# Refining a nanobody against a winged helix protein

The starting design was a 116-residue nanobody (VHH) directed at a winged helix DNA-binding domain-containing protein from an Acidobacteriota bacterium. All structures and changes in binding described here were computed, and none was measured.

Target sequence, possibly a single domain of the protein: MLIVLQTGSGLFVDFDRHLTSSARLSIVAALVNNDRLSFTELKARTGLADGNLHIQTKKLEEHGYLIKTKAPRGGRSVTFFHLSTEGLGAFELHIRKLQRILDARVTLPMPVSRVEYQDASRVW

Starting nanobody: EVKLVESGGGLVQPGGSLRLSCAASGSTRPFFIMGWYRQTPGKQRDLVADILLLGEADYGDSVKGRFTISRDNTKNTVYLQMNSLKPEDTAVYYCYGYSRSGSKYWGQGTQVTVSS

Here is the predicted structure of the unmutated complex.
């Protein structure tokens, strides 16, 4: 079923494409709840394979949502991942958009025509 | 246990001002979203204003320019400054918060009455 989302003003909800990936959203969500995480800790919390986690963290860093620092842990220099101010702000807006959909502050800009779904279509 | 407690409601004349406060207790971290809805009898709750953790605010159309929302993250408290009040602003005002754990909380409401 395809659902078309809209704002209370009749516009589409414009989701941040960097946060619509389940992998990247999972990474950001983990860092929102933990001020910093190592690669191993991120892997454990997200369930991502090593190669995918490397790719997705690099994409977030290149976009400016994620920062890496080095700090000592157990006598070693460890790379830690942090959410940037821009990344936290983007996540907050993403959550507000979702919360507004639940509160019926978003209206669909048009009915979705579906073979199996609706809007005019959600009532099949 | 997380609780939201509103204060600052009351009776005021048209054109007057009130300041609402809502303190969140039982949470160790600031909420992602805090804000205010209002409800008149027989109607659904309407968004008045909300404010994000980093301070970005948004307002319902009927209160833009008259109301100002702010928050103090060290106190986990949200404030609503209501100026140029009209009889149409008469309602029960409910504080709400969306926590970092994904839970949504409501206060018990505070009455604002704008009448001569």
């Amino acid at each position: 079923m395809l659902i078309v989302l809209q704002t209370g003003s009749g516009l589409f909800v414009d989701f941040d494409r960097h946060l619509t990936s389940s992998a990247r959203l999972s990474i950001v969500a983990a860092l929102v709840n933990n001020d910093r995480l190592s690669f191993t800790e991120l892997k454990a919390r997200t369930g991502l394979a090593d190669g995918n986690l490397h790719i997705q963290t690099k994409k977030l860093e290149e976009h400016g949502y994620l920062i890496k620092t080095k700090a000592p842990r157990g006598g070693r220099s460890v790379t830690f991942f942090h959410l940037s101010t821009e990344g936290l702000g983007a996540f907050e807006l993403h959550i507000r958009k979702l919360q507004r959909i639940l509160d019926a502050r978003v209206t669909l800009p048009m009915p979705v025509s579906r073979v199996e779904y609706q809007d005019a279509s959600r009532v099949w | 246990e997380v609780k939201l407690v509103e204060s600052g409601g009351g009776l005021v004349q048209p054109g007057g001002s009130l300041r609402l406060s809502c303190a969140a207790s039982g949470s160790t971290r600031p909420f992602f979203i805090m804000g205010w809805y209002r409800q008149t009898p027989g109607k659904q709750r309407d968004l008045v204003a909300d404010i994000l953790l980093l301070g970005e605010a948004d307002y319902g159309d009927s209160v833009k320019g008259r109301f100002t929302i702010s928050r103090d993250n060290t106190k986990n408290t949200v404030y609503l400054q209501m100026n140029s009040l009209k009889p149409e602003d008469t309602a029960v005002y409910y504080c709400y918060g969306y926590s970092r754990s994904g839970s949504k909380y409501w206060g018990q409401g505070t009455q604002v009455t704008v009448s001569s």

Residues are numbered sequentially along each chain, not by an antibody scheme. The nanobody lay against a mostly helical surface. Its CDR2 loop covered the target's stretch from Thr85 to Arg100, while CDR1 and CDR3 reached the target's Val32, Asn33, Phe91, Ile95, Arg96 and Asp103. Framework Tyr37 also hydrogen-bonded to the target's Asp103. Each step altered the best design so far, called the working design, and was compared with it.

## Step 1: S101N

Ser101, in CDR3, had no steady contact with the target. With asparagine there, predicted binding was unchanged, and serine stayed. The amide only grazed the target's Asn33, probably too lightly to matter.

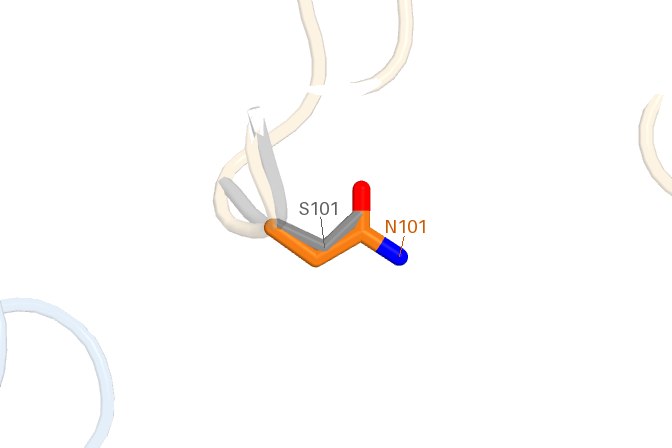
S101N, with no target residue near enough to draw; close-ups show old side chains in gray, new ones in orange and target residues in blue. Only one of the repeated predictions is pictured each time, with dashes for its possible hydrogen bonds; the text goes by what most predictions agree on, which may be fewer bonds.

## Step 2: F32V + Y96R

Phe32, in CDR1, rested against the target's Val32 and Phe91, while Tyr96, in CDR3, brushed the target's Gln99. The pair underperformed in silico and was dropped. The variant could not be placed reliably. Valine may have been too short for the hydrophobic patch, or arginine unwelcome near a basic helix, but the effects could not be separated.

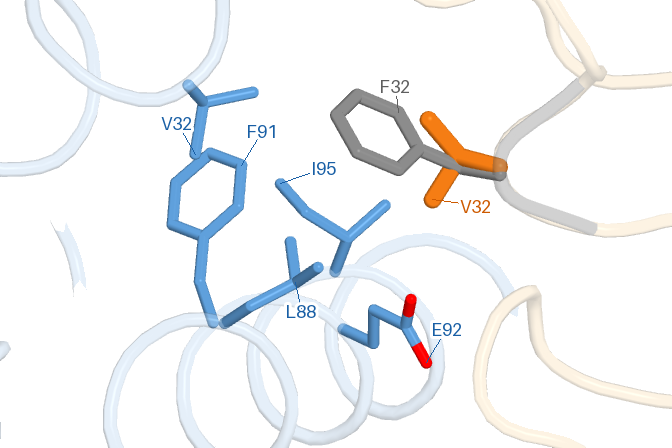
F32V, overlaid on the earlier pose beside target Val32, Leu88, Phe91, Glu92 and Ile95.

## Step 3: D58E

Asp58, in CDR2, formed a salt bridge with the target's Arg100. Lengthening it made no appreciable difference to predicted affinity, so aspartate remained. Glutamate formed the same bridge, suggesting that this site accommodates either acid.

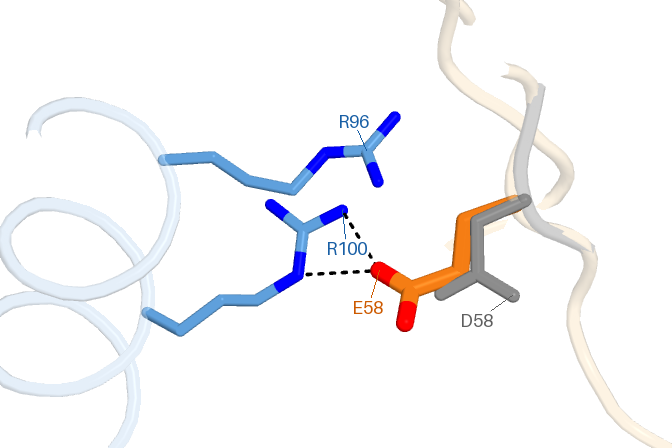
D58E with target Arg96 and Arg100.

## Step 4: D58W + Y98N

This step replaced the same aspartate together with CDR3 Tyr98, which lay against the target's Ile95. The modelled interface deteriorated, and neither change was kept. No dependable pose emerged. Tryptophan cannot form a salt bridge and asparagine offers little hydrophobic surface, so either could have been responsible.

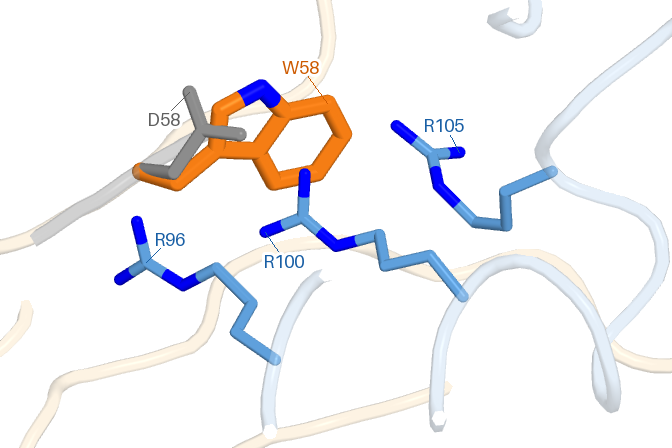
D58W, overlaid on the earlier pose near target Arg96, Arg100 and Arg105.

## Step 5: D50E

Asp50, in CDR2, made salt bridges to the target's Arg96 and Arg100. Glutamate here was expected to reduce affinity and was rejected. Its binding mode was uncertain. Because the charge was preserved, the likely problem was geometry: an extra methylene may carry the carboxylate past the spot where it can engage both arginines.

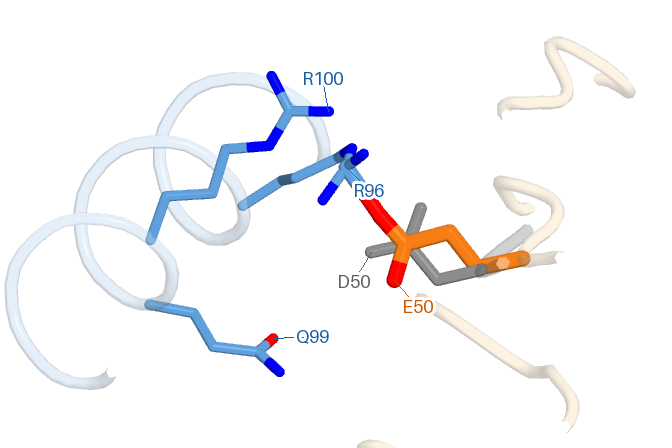
D50E with target Arg96, Gln99 and Arg100.

## Step 6: L54D + Y96D

Leu54, in CDR2, nestled against the target's Thr85, Leu88 and Glu92, and its backbone hydrogen-bonded to that glutamate. The binder's Tyr96 only skimmed the target's Gln99. With both turned to aspartate, predicted binding was reduced, and the pair was discarded. The model gave no trustworthy arrangement. Trading hydrophobic contact for a negative charge beside Glu92 was plausibly costly, although Y96D may have contributed.

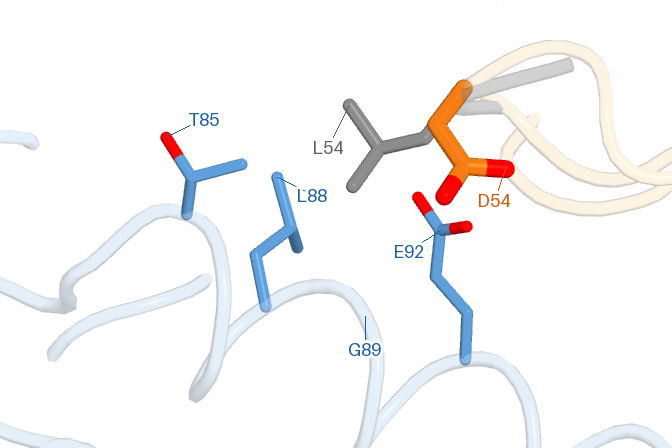
L54D, overlaid on the earlier pose beside target Thr85, Leu88, Gly89 and Glu92.

## Step 7: I33V

Ile33, in CDR1, leaned on the target's Arg96. The valine variant underperformed in silico, so isoleucine stayed. Its pose was unresolved, but valine is shorter by a carbon and may have failed to reach the target helix.

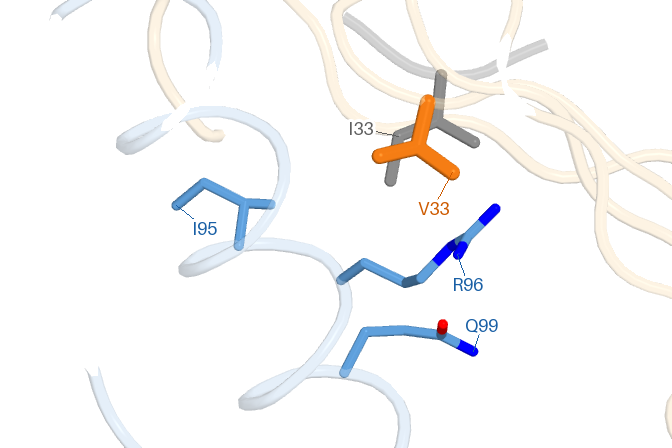
I33V with target Ile95, Arg96 and Gln99.

## Step 8: I33Q + I51Y

Ile33, the contact with the target's Arg96, was now changed along with CDR2 Ile51, which only grazed that arginine. The modelled interface improved, and this variant became the working design.

Gln33 hydrogen-bonded to the target's Gln99, while Tyr51 remained marginal to the interface. The binder's Phe32 gained contact with the target's Ile95. Meanwhile, its Leu53 stopped packing against the target's Glu92, and its Lys104 lost a salt bridge to the target's Asp103. The new hydrogen bond was a tempting explanation, but this step could not assign credit to either change.

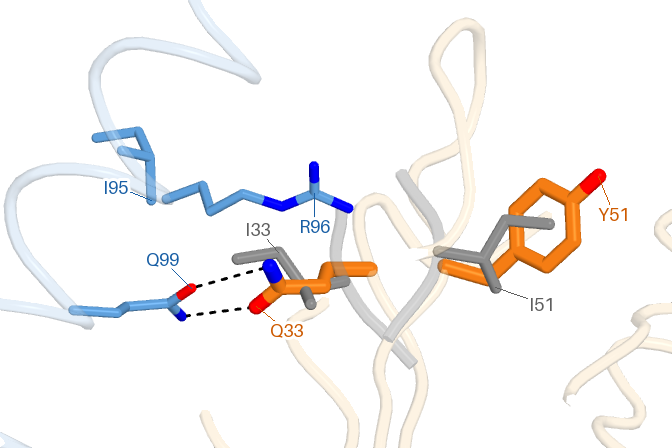
I33Q + I51Y with target Ile95, Arg96 and Gln99.

## Step 9: Y98I

The binder's Tyr98 covered the target's Ile95. Isoleucine in its place reduced predicted binding and was not adopted. The complex could not be modelled with confidence. Hydrophobicity alone was apparently insufficient, perhaps because a branched chain lacks the reach and flat face of a ring.

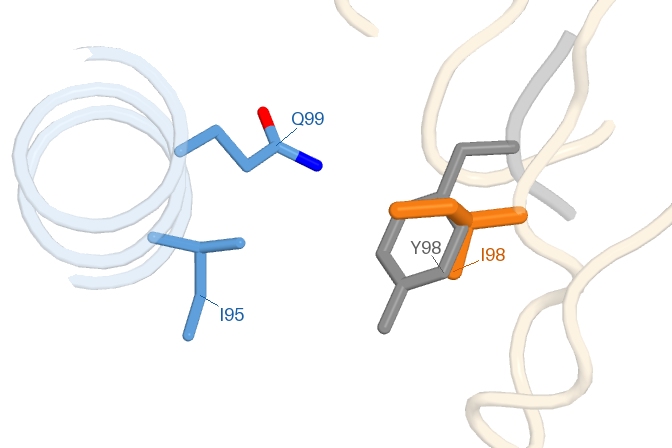
Y98I with target Ile95 and Gln99.

## Step 10: E56Q

Glu56, in CDR2, hydrogen-bonded through its backbone to the target's Arg96. Neutralizing it left the modelled interface about as good as before, and glutamate was retained. Glutamine preserved the bond, as would be expected of a main-chain contact.

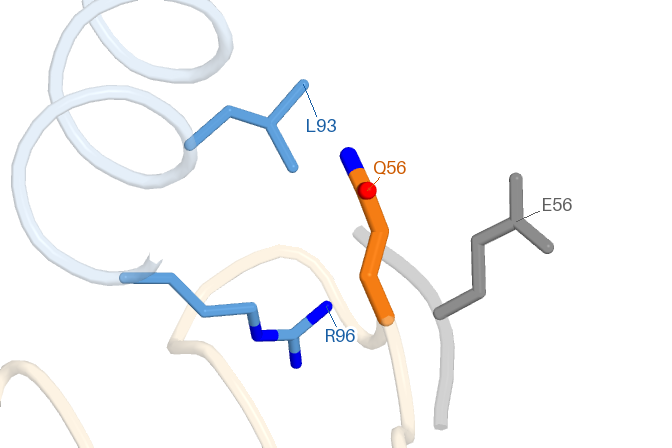
E56Q with target Leu93 and Arg96.

## Step 11: F32L

In the working design, the binder's Phe32 touched the target's Leu88, Phe91, Glu92 and Ile95. Leucine was expected to enhance affinity, and it was carried forward. It settled against the target's Val32 and Phe91. Since it touched less of the helix, the gain probably came from fit: leucine may enter this hydrophobic patch more comfortably than a rigid ring, while reaching farther than the valine of step 2.

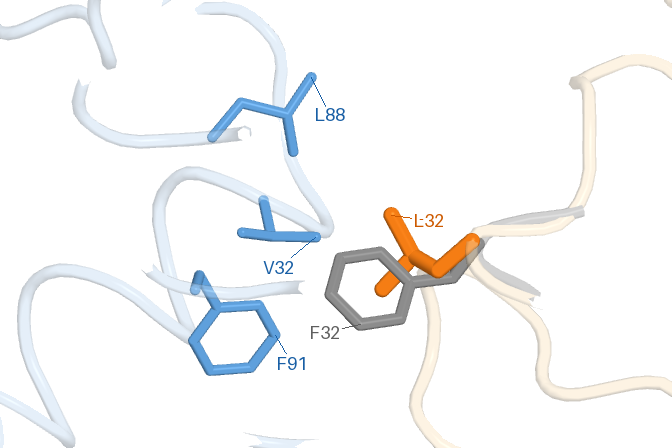
F32L with target Val32, Leu88 and Phe91.

## Step 12: Y98F

This change removed only the hydroxyl from Tyr98, the binder's partner for the target's Ile95. Predicted binding held steady, and tyrosine stayed. Phenylalanine maintained the contact. Together with step 9, this suggested that the ring was the useful part.

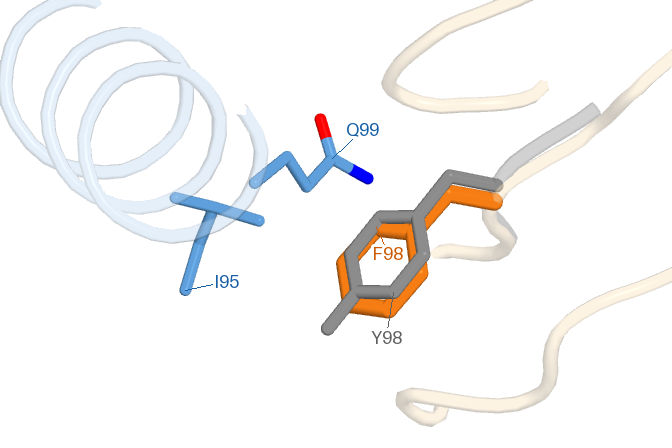
Y98F with target Ile95 and Gln99.

## Step 13: D50S

Asp50, which bridged the target's Arg96 and Arg100, was next replaced by serine. Predicted binding fell sharply, and the change was rejected. No credible pose was found. A small neutral hydroxyl cannot balance the arginines' charge, and with step 5 this implied that both charge and length mattered.

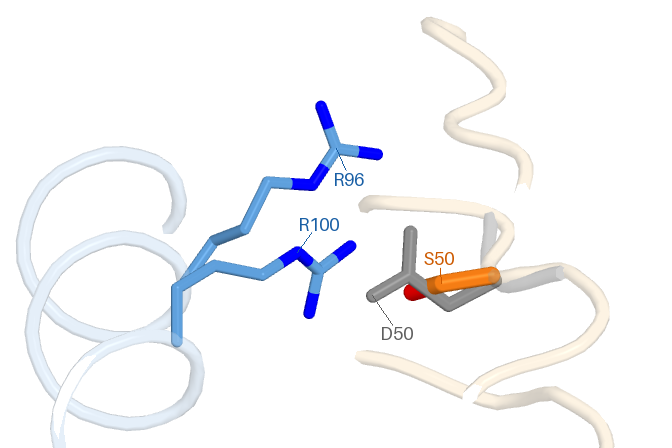
D50S, overlaid on the earlier pose beside target Arg96 and Arg100.

## Step 14: L52I

Leu52, in CDR2, sat against the target's Glu92, Leu93 and Arg96. Its isomer underperformed badly in silico, so leucine remained. The variant's placement was uncertain. Isoleucine branches closer to the backbone, which may have spoiled a close fit against the helix or distorted the loop.

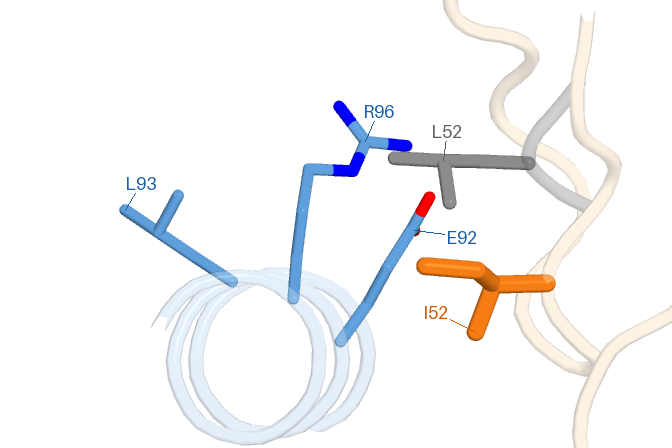
L52I with target Glu92, Leu93 and Arg96.

## Step 15: Q33I

By now, the binder's Gln33 made only glancing contact with the target's Arg96 and Gln99. Restoring isoleucine improved predicted binding and gave a new working design, which retained Leu32 and Tyr51.

The pose shifted, Ile33 lay against the target's Ile95 and Arg96, and the binder's Arg100 gained packing against the target's Val32. A hydrophobic side chain longer than valine seemed to suit this site best. The result also hinted that I51Y had supplied the gain in step 8, although it was never tested alone and its contacts offered no explanation.

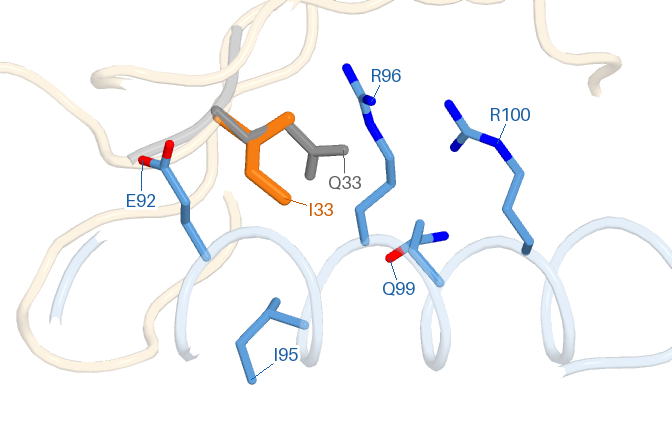
Q33I with target Glu92, Ile95, Arg96, Gln99 and Arg100.

## Step 16: Y51N + L53F

In CDR2, Tyr51 brushed the target's Arg96, and Leu53 made a backbone hydrogen bond to the target's Glu92. The pair performed comparably to the working design in silico and was not taken up.

Asn51 remained peripheral, while Phe53 kept the backbone bond and reached the target's Leu88. The binder's Glu56 gained a salt bridge to the target's Arg96, and its Gly55 lost a backbone bond to Glu92. A hydrogen bond to the backbone of the target's Val32 passed from the binder's Arg100 to its Arg29. These gains and losses may have cancelled.

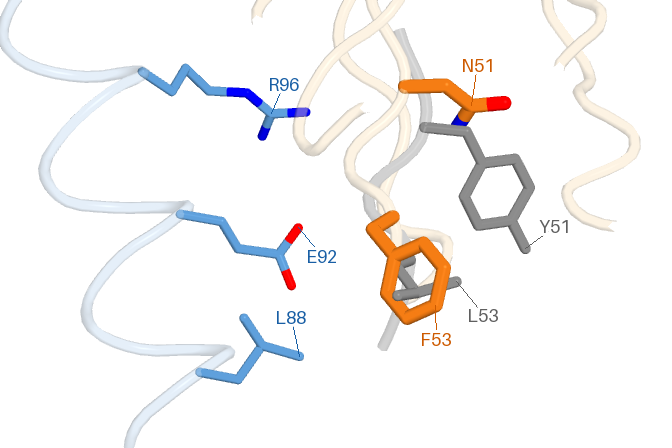
Y51N + L53F with target Leu88, Glu92 and Arg96.

## Step 17: L53R + L54H

Both CDR2 leucines bonded through their backbones to the target's Glu92, and Leu54 also rested on the target's Thr85, Leu88 and Glu92. The modelled interface deteriorated severely, and both changes were discarded.

The backbone bonds survived, and His54 added a hydrogen bond to Glu92 but no longer reached Thr85. As the pose shifted, the binder's Leu32 left the target's Val32 and met Glu92. The binder's Arg29 and Gly55 lost their bonds to the target's Asn33 and Glu92, respectively. The added polar contact apparently could not offset this displacement, which could not be traced to either change alone.

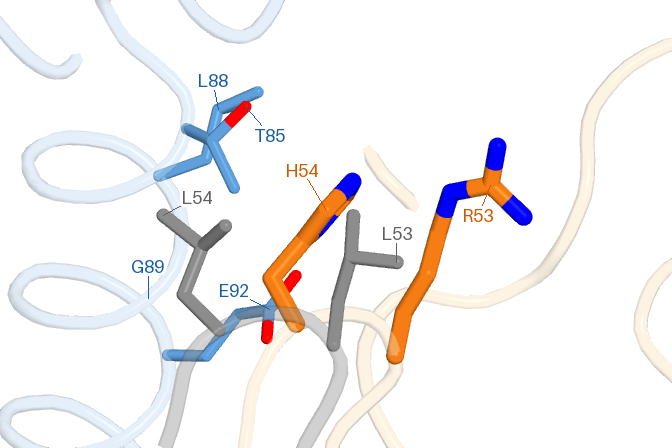
L53R + L54H with target Thr85, Leu88, Gly89 and Glu92.

## Step 18: R100E

The binder's Arg100, in CDR3, lay against the target's Val32 and hydrogen-bonded to its backbone. Reversing the charge was expected to reduce affinity greatly, so arginine stayed.

Glutamate kept the packing but lost the hydrogen bond, probably because a carboxylate cannot donate one to a backbone carbonyl. The binder's Arg29 also lost its bond to the target's Asn33, and new contact between the binder's Tyr96 and the target's Gln99 did not compensate.

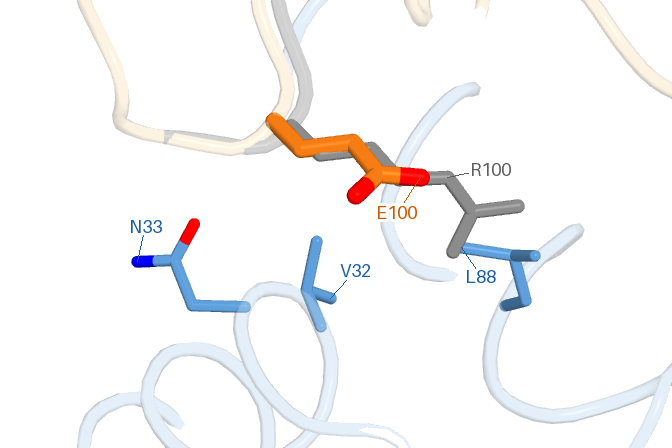
R100E with target Val32, Asn33 and Leu88.

## The resulting design

The best design came from step 15 and differed from the start only by F32L + I51Y. Its predicted binding was greatly improved, and its interface was modelled with confidence.

Final nanobody: EVKLVESGGGLVQPGGSLRLSCAASGSTRPFLIMGWYRQTPGKQRDLVADYLLLGEADYGDSVKGRFTISRDNTKNTVYLQMNSLKPEDTAVYYCYGYSRSGSKYWGQGTQVTVSS

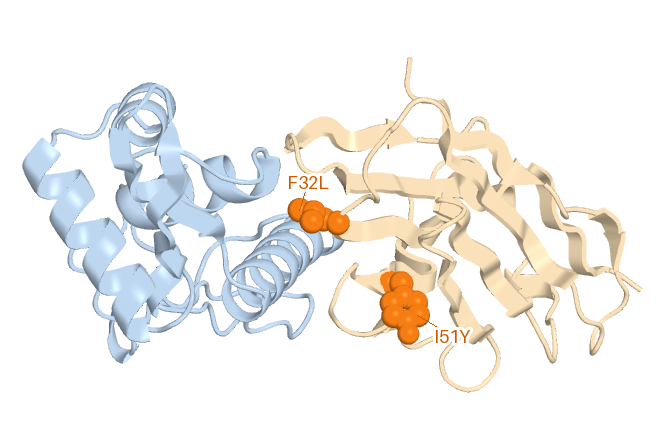
The whole final complex, with the target in pale blue, the nanobody in pale orange and side chains that differ from the start as orange spheres.

## What the target wants from a binder

The predictions favored acidic partners for the target's Arg96 and Arg100: aspartate specifically at binder position 50, and either acid at 58. Along the same helix, they favored leucine at binder positions 52 and 54, with the CDR2 backbone bonding to the target's Glu92 and Arg96.

The target's Val32, Phe91 and Ile95 were best served by well-fitted hydrophobic side chains: leucine at binder position 32, isoleucine at 33 and an aromatic ring at 98. Arginines at binder positions 100 and 29 bonded to the target's backbone at Val32 and Asn33. Tyrosine at 51 accompanied the predicted gains, though its role remained unclear. Framework Tyr37, Gln44 and Leu47 contacted the target's Asp103, Arg105 and Arg100, respectively, but were never varied.

Binder positions 56 and 101 tolerated the conservative changes tried. The predictions argued against lengthening or neutralizing the binder's Asp50, reversing the charge of its Arg100, shortening Ile33, or placing isoleucine at 52 or 98. Polar replacements for Leu54 also fared poorly, though only paired changes tested them.